The target is a DUF5615 family PIN-like protein from Saprospirales.

Target sequence, possibly a single domain: MLRFKLDENFSPSLTLKFKKRGFDAESVLDEKLSGSPDEDIFNICKLENRCLITLDLDFSNIIRFPADQTNGIIVVRPNRPANFEVMQTMTNLLLDQLSKNDPKGCLWILEPHQLRIRKPETE

Starting nanobody, numbered sequentially along the chain: QVQLVESGGGLVQAGGSLRLSCAASGSISSIGLAGWYRQAPGKQREVVATSINPDKTLYADSVKGRFTISRDNDKNTVDLQMNNLKPEDTADYYCRAALVFSESYSEVYWGQGTQVTVSS

Backbone model:
Amino acid sequence: MLRFKLDENFSPSLTLKFKKRGFDAESVLDEKLSGSPDEDIFNICKLENRCLITLDLDFSNIIRFPADQTNGIIVVRPNRPANFEVMQTMTNLLLDQLSKNDPKGCLWILEPHQLRIRKPETE
Amino acid sequence: QVQLVESGGGLVQAGGSLRLSCAASGSISSIGLAGWYRQAPGKQREVVATSINPDKTLYADSVKGRFTISRDNDKNTVDLQMNNLKPEDTADYYCRAALVFSESYSEVYWGQGTQVTVSS
């Protein structure tokens, strides 16, 4: 079962969409983690064995946040302001990709028209 | 000045126990999110245990069932009880904690570290 931690930009209804697809999903809102430094969020996700899903581009920095030590990091990049409809669209796109690909150890950058995946380096 | 001070490290035989303590020195209101990290020679620092709040603790898989993180809000301390120690637990151990000064102000601090050596 794939397990996720969603940042505060994902509403409770969007978190529920992950659960309805059979995923074990939690939100940083549920654990009073909003406002925590990025390093603490990263380490909590690592300890919980959860893939982080976020809009924060800082998490794409592989030196600060090495995804290969985690169950994955997914950075969602809408091409416009992230209103309700945009977030629904991006969430549906993400859920479709998760049915096809396992993010474990990978950095994903999801845009409306493409998914970029950085896989672990072997050397 | 406010700082975190670790103590309790040392040399111990495999199978033994140590208790590490992390104390906030100075005037603070409370400790928020806190954790213990370790760095073995030539390796990256890794998280070992986290106390998100008094009711929720998390552990790296390598230490589950052997290590216990706990806090004492009266003393403003965060401790790591390490049981059944193994040579692979040898590392410098670091405390990291959010120190709360008021309802609207906290800062994250690192301790300077304490060495744990587990001999086989």
């Amino acid at each position: 079962m794939l397990r996720f931690k969603l940042d505060e930009n994902f509403s409770p209804s969007l978190t529920l969409k992950f659960k309805k697809r059979g995923f074990d999903a939690e939100s940083v809102l549920d654990e009073k983690l909003s406002g925590s430094p990025d390093e603490d969020i990263f380490n909590i996700c690592k300890l919980e064995n959860r893939c982080l899903i976020t809009l924060d581009l800082d998490f794409s920095n592989i030196i600060r946040f090495p995804a290969d030590q985690t169950n994955g990091i997914i950075v969602v990049r809408p091409n416009r302001p992230a209103n309700f409809e945009v977030m629904q669209t991006m969430t549906n796109l993400l859920l479709d990709q998760l049915s096809k690909n396992d993010p474990k150890g990978c950095l994903w950058i999801l845009e409306p028209h493409q998914l970029r995946i950085r896989k672990p380096e072997t050397e | 000045q406010v700082q975190l001070v670790e103590s309790g490290g040392g040399l111990v035989q495999a199978g033994g126990s140590l208790r590490l303590s992390c104390a906030a020195s100075g005037s603070i209101s409370s400790i928020g999110l806190a954790g213990w990290y370790r760095q073995a020679p030539g390796k990256q620092r890794e998280v070992v245990a986290t106390s998100i709040n008094p009711d929720k603790t998390l552990y790296a898989d390598s230490v589950k069932g052997r290590f216990t993180i706990s806090r004492d809000n009266d003393k403003n301390t965060v401790d790591l009880q390490m049981n059944n120690l193994k040579p692979e637990d040898t590392a410098d151990y670091y405390c990291r904690a959010a120190l709360v000064f008021s309802e609207s102000y906290s800062e994250v601090y690192w301790g300077q570290g304490t060495q744990v050596t587990v001999s086989s």

All structures and binding effects here are computed rather than measured, and may be mistaken.

## Round 1: Position 50

What does T to I at position 50, in the nanobody's CDR2, do? It is predicted to strengthen binding greatly. Threonine only grazes the target's I44 and L47, while isoleucine packs against both and against N43. A larger, nonpolar side chain probably suits this greasy helix face. The edited design becomes the template, the running best on which edits are made.

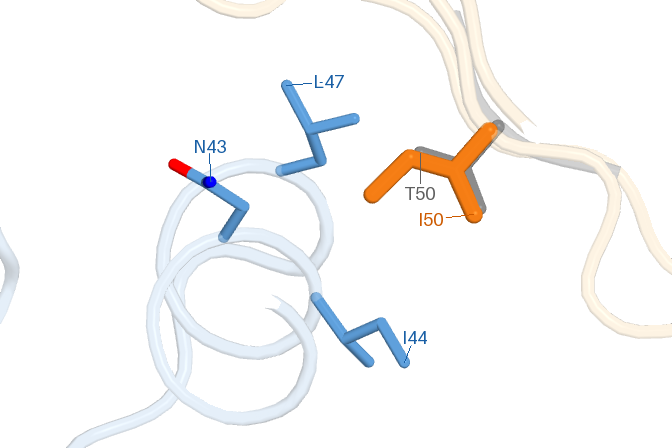
T to I at position 50 beside target N43, I44 and L47, with the old side chain gray, the new one orange and target residues blue. Only one of the repeated predictions is pictured each time, with dashes for its possible hydrogen bonds; a bond that most other predictions lack is treated as absent in the text.

## Round 2: Positions 50, 52 and 108

What about I to T at position 50, I to L at position 52 and V to P at position 108, in CDR3? Predicted binding weakens sharply. L52 adds the target's L33 to its contact with I44, and P108 rests on target P37 as valine did. T50, however, gives up the packing gained in round 1, which makes it the likeliest culprit. The template stays.

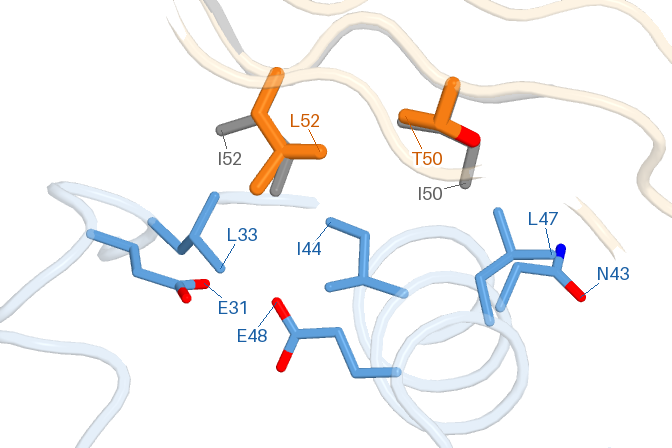
I to L at position 52 and I to T at position 50, near target L33, N43, I44 and L47.

## Round 3: Position 58

How does L to Y at position 58, in CDR2, fare? The edit is predicted to weaken binding severely, so leucine stays. Tyrosine keeps the contacts with target I44, L47 and E48 and adds a hydrogen bond to E31. The contacts don't explain the loss, though the bulkier ring may fit less comfortably.

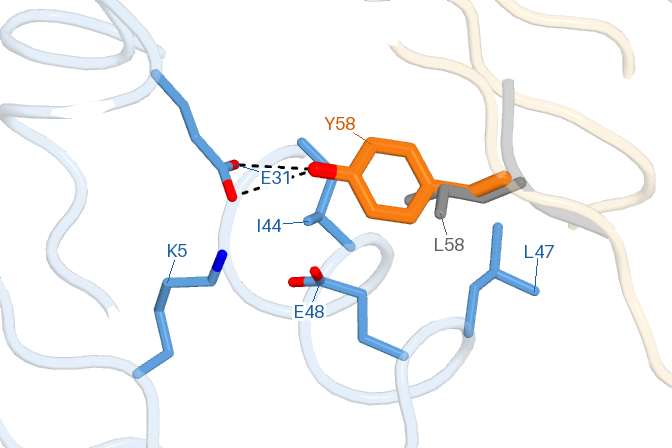
L to Y at position 58, with target E31, I44, L47 and E48.

## Round 4: Positions 29, 50 and 52

What if S to F at position 29, in CDR1, joins I to T at position 50 and I to L at position 52? The trio is predicted to weaken binding substantially and is dropped. Neither residue at position 29 makes lasting contact with the target. L52 again reaches target L33, but T50 merely brushes L47, so lost packing at position 50 is again the suspect.

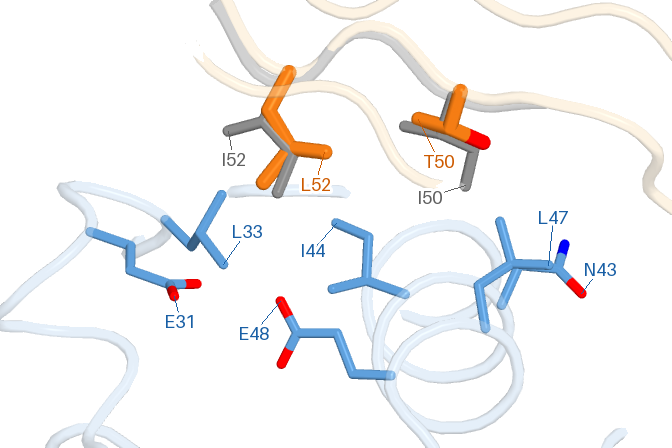
I to L at position 52 and I to T at position 50, among target L33, N43, I44 and L47.

## Round 5: Position 96

Does R to K at position 96, in CDR3, matter? It is predicted to weaken binding, and arginine remains. Both residues form a salt bridge with the target's D40, so the contacts alone don't separate them. Arginine's broad, flat guanidinium group may engage the carboxylate better than lysine's amine does.

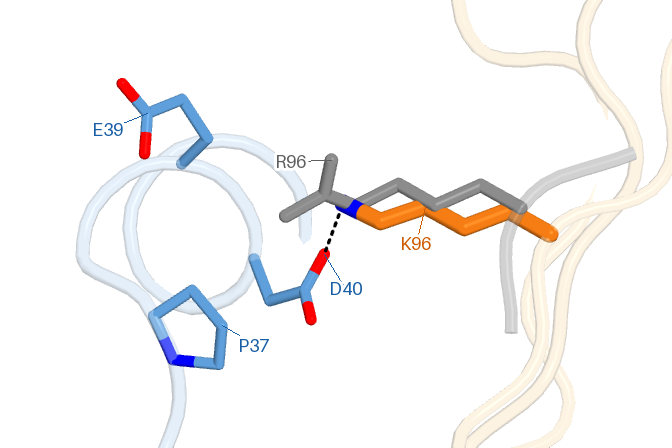
R to K at position 96, with target P37, E39 and D40.

## Round 6: Positions 50, 52 and 98

What comes of I to T at position 50, I to L at position 52 and A to R at position 98, in CDR3? Predicted binding is far weaker, leaving the template unchanged. No reliable bound arrangement emerges, so there are no new contacts to inspect. Losing I50 probably contributes. The template's A98 has no steady hold on the target, and the effect of arginine there cannot be separated out.

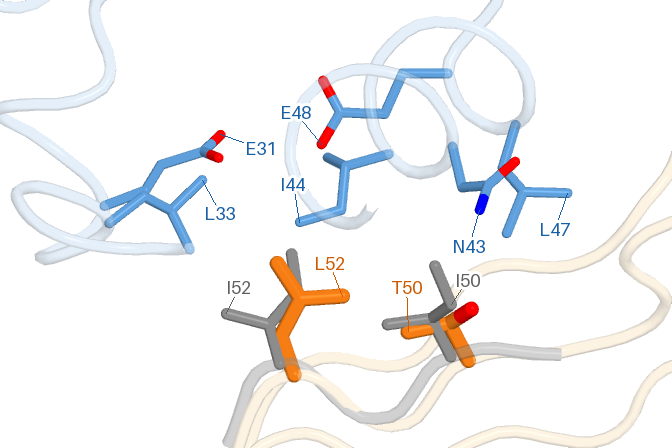
I to L at position 52 and I to T at position 50, shown with target L33, N43, I44 and L47.

## Round 7: Positions 52, 58 and 59

How do I to L at position 52, L to I at position 58 and Y to F at position 59 combine? Together these CDR2 edits are predicted to weaken binding, and none is kept. L52 gains target L33, and position 59 only skims L47 with either ring. I58 holds on to target L47 and E48 but loses I44. That could matter, although no edit is tested alone here.

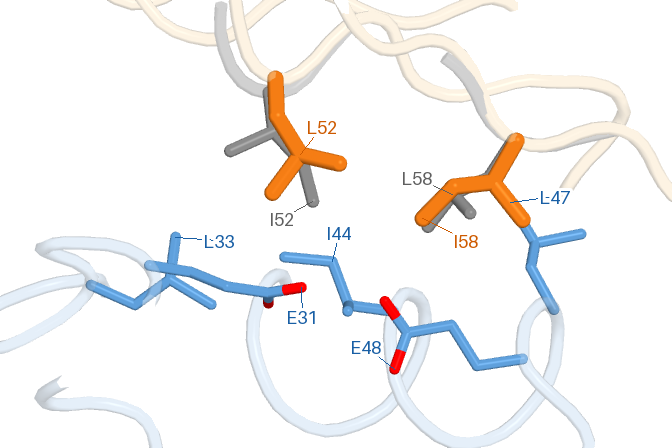
L to I at position 58 and I to L at position 52, near target L33, I44, L47 and E48.

## Round 8: Position 108

What happens with V to Y at position 108? Binding is predicted to strengthen, and this design becomes the template. Valine touches only the target's P37. Tyrosine keeps that contact, packs against D40 and hydrogen-bonds to S36, while the binder's L33 and R96 gain packing on target I44 and D40, respectively. A long ring with a polar tip seems well matched to this partly polar loop.

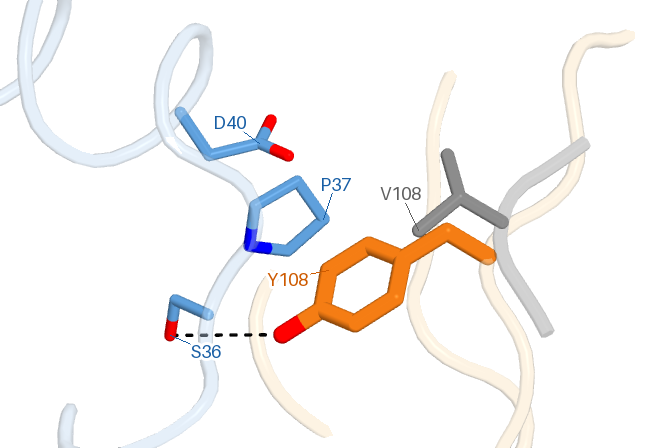
V to Y at position 108, with target S36, P37 and D40.

## Round 9: Position 96

What does R to F at position 96 do? Predicted binding weakens drastically, so R96 stays. Arginine packs against the target's D40 and forms a salt bridge with it, whereas phenylalanine hardly reaches it. An uncharged ring presumably cannot replace that charge pairing.

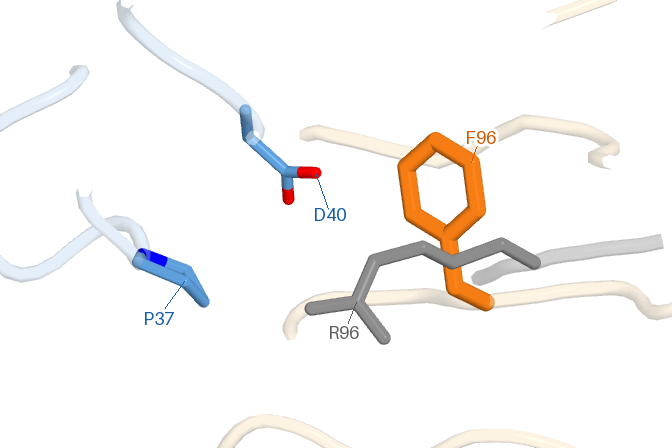
R to F at position 96, with target P37 and D40.

## Round 10: Positions 52, 96 and 108

What about I to V at position 52, R to Y at position 96 and Y to F at position 108? The set is predicted to weaken binding greatly and is discarded. The complex cannot be modelled with confidence. The edits shorten the side chain facing target I44, remove the charge paired with D40 and delete the hydroxyl bonded to S36. Round 9 points to the lost arginine, but the others may contribute.

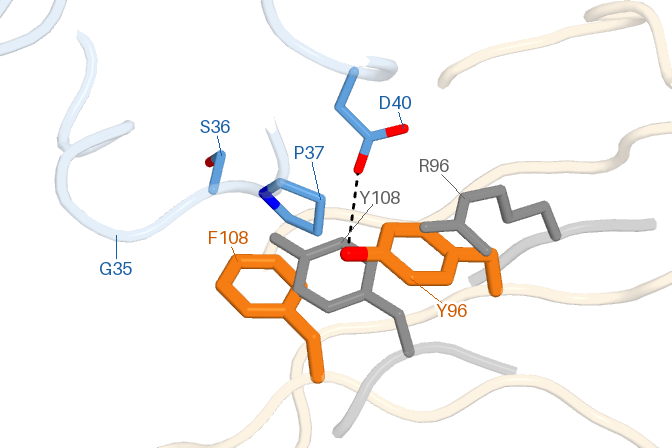
Y to F at position 108 and R to Y at position 96, with target G35, S36, P37 and D40.

## Round 11: Positions 33, 52 and 57

How does the design respond to L to Y at position 33, in CDR1, with I to L at position 52 and T to S at position 57? The combination is predicted to strengthen binding, and all three edits enter the template.

The binder's old L33 touches target D40 and I44. Y33 keeps both, adds target L33 and S36, and hydrogen-bonds to S36 and D40. L52 also reaches target L33, while position 57 makes no steady contact before or after. In the binder's framework, Y37 gains packing and a hydrogen bond with target N43, though some packing by the binder's K56, L58 and R96 is lost. Y33 is a plausible driver, but the credit cannot be divided.

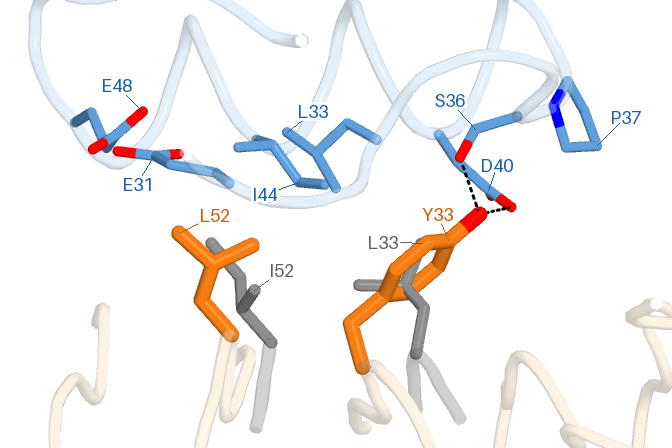
L to Y at position 33 and I to L at position 52, near target L33, S36, D40 and I44.

## Round 12: Position 50

What is the effect of I to W at position 50? It is predicted to weaken binding considerably, and I50 is retained. Tryptophan still touches target I44 and L47 but trades N43 for D40, and the binder's Y33 loses its packing on I44. The site seems to be size-selective, with threonine too small and polar and tryptophan bulky enough to disturb a neighbour.

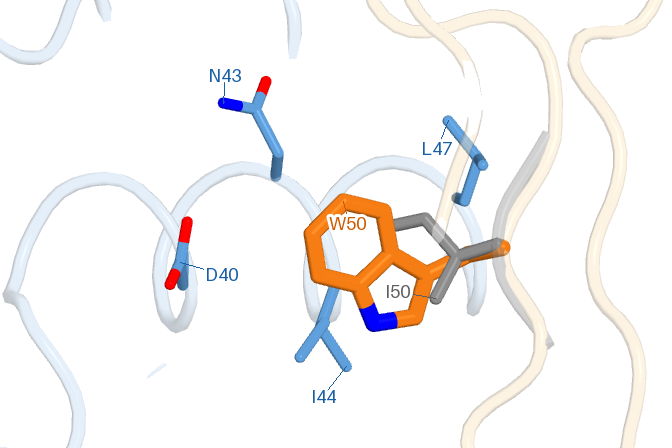
I to W at position 50, with target D40, N43, I44 and L47.

## Round 13: Position 33

How does Y to G at position 33 play out? Predicted binding becomes much weaker, so tyrosine stays. With no side chain, glycine loses all of Y33's packing and its hydrogen bonds to target S36 and D40. The binder's Y37 also lets go of target N43, suggesting that Y33 helps seat the surrounding interface.

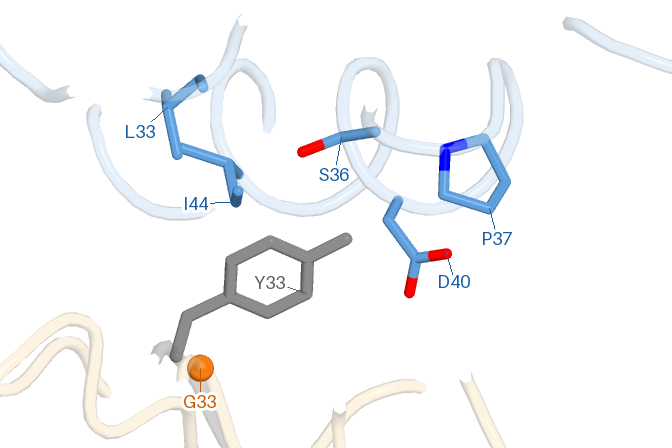
Y to G at position 33, with target L33, S36, P37, D40 and I44.

## Round 14: Position 33

And Y to I at position 33? This edit is predicted to weaken binding, though less than glycine does, and the template stands. Isoleucine keeps the nonpolar contacts with target L33 and I44 but loses S36 and D40, and the binder's Y37 again parts from target N43. Hydrophobic packing appears to supply part of tyrosine's value, with its reach and hydroxyl probably adding the rest.

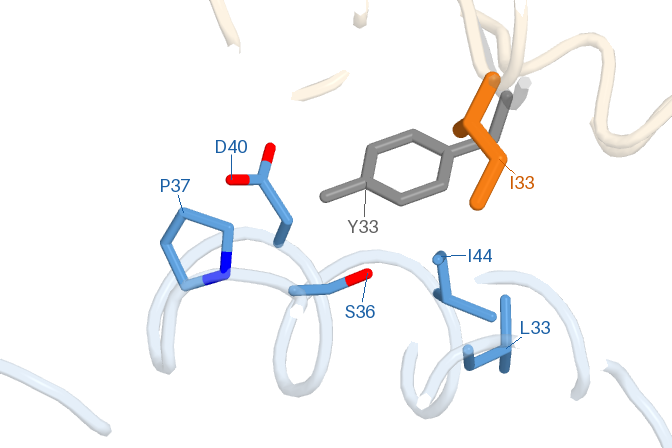
Y to I at position 33, beside target L33, S36, P37, D40 and I44.

## Round 15: Position 96

What follows from R to V at position 96? A large weakening of binding is predicted, and the edit is dropped. Short, neutral valine loses the salt bridge to target D40 and makes no lasting contact. The binder's Y37 picks up a hydrogen bond to D40, apparently a poor substitute, while Y33 and I50 lose packing on target I44 and N43, respectively.

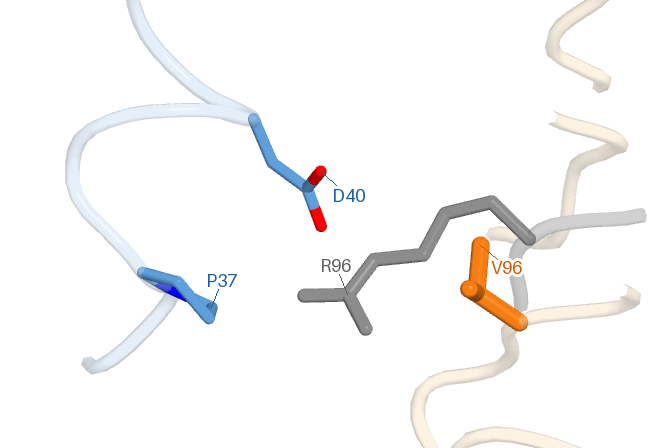
R to V at position 96, with target P37 and D40.

## Round 16: Position 96

What does R to E at position 96 bring? It is predicted to weaken binding sharply, so the template keeps arginine. No dependable pose is found. Glutamate would put a negative charge by the target's D40, probably turning attraction into repulsion.

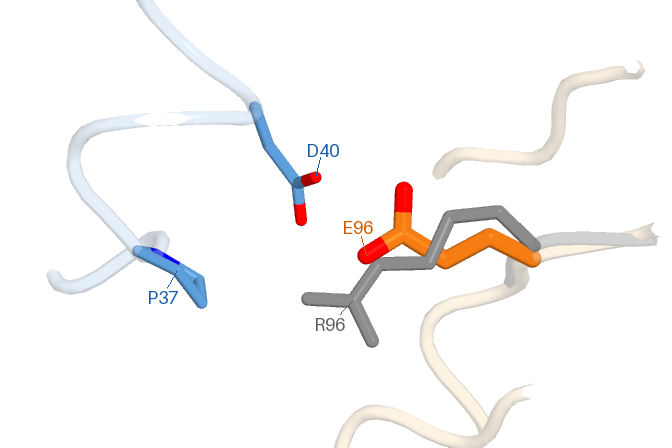
R to E at position 96, laid onto the template's pose, with target P37 and D40.

## Round 17: Position 33

What about Y to E at position 33? Predicted binding is again far weaker, and Y33 remains. This variant's placement is too uncertain to read contacts from. Glutamate lacks the ring that covers target L33 and I44, and its charge would probably be unwelcome beside D40.

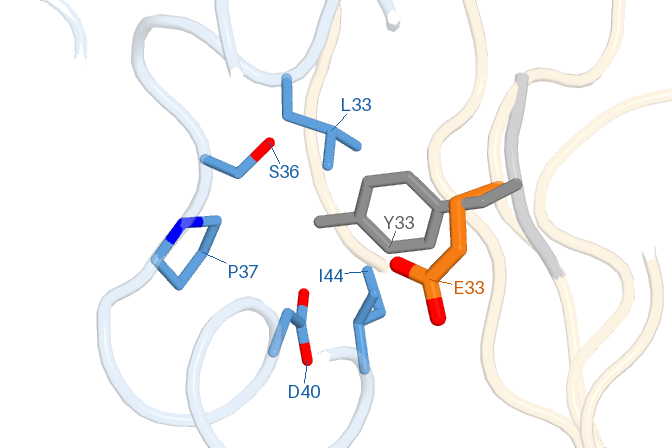
Y to E at position 33, laid onto the template's pose, with target L33, S36, P37, D40 and I44.

## What the predictions favor

The best design is the template from round 11, which is predicted to bind far more strongly than the start and has a confidently modelled interface. It carries Y33, I50, L52, S57 and Y108.

Final sequence: QVQLVESGGGLVQAGGSLRLSCAASGSISSIGYAGWYRQAPGKQREVVAISLNPDKSLYADSVKGRFTISRDNDKNTVDLQMNNLKPEDTADYYCRAALVFSESYSEYYWGQGTQVTVSS

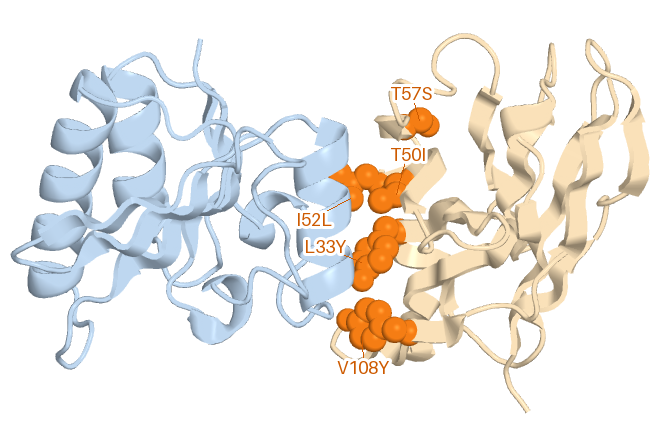
The final complex, with the target pale blue, the binder pale orange and side chains that differ from the start as orange spheres.

The predictions favor medium-sized hydrophobic side chains against the target's helix around I44 and L47. That means isoleucine at binder position 50 and leucine at 58, with the framework's V47 alongside. L52 extends this patch to target L33, though neither it nor S57 is tested alone.

The target's D40 calls for a positive partner at binder position 96, with arginine ahead of lysine. Tyrosine is favored at position 33, where it combines packing with hydrogen bonds to target S36 and D40, and at 108, where it ends up resting on target S36 and P37. The binder's Y37 hydrogen-bonds to target N43, and its K56 forms salt bridges with target E26, E31 and E48, but neither is edited.

The predictions argue against threonine or tryptophan at binder position 50, tyrosine at 58, a neutral or acidic residue at 96, and glycine, glutamate or, less severely, isoleucine at 33.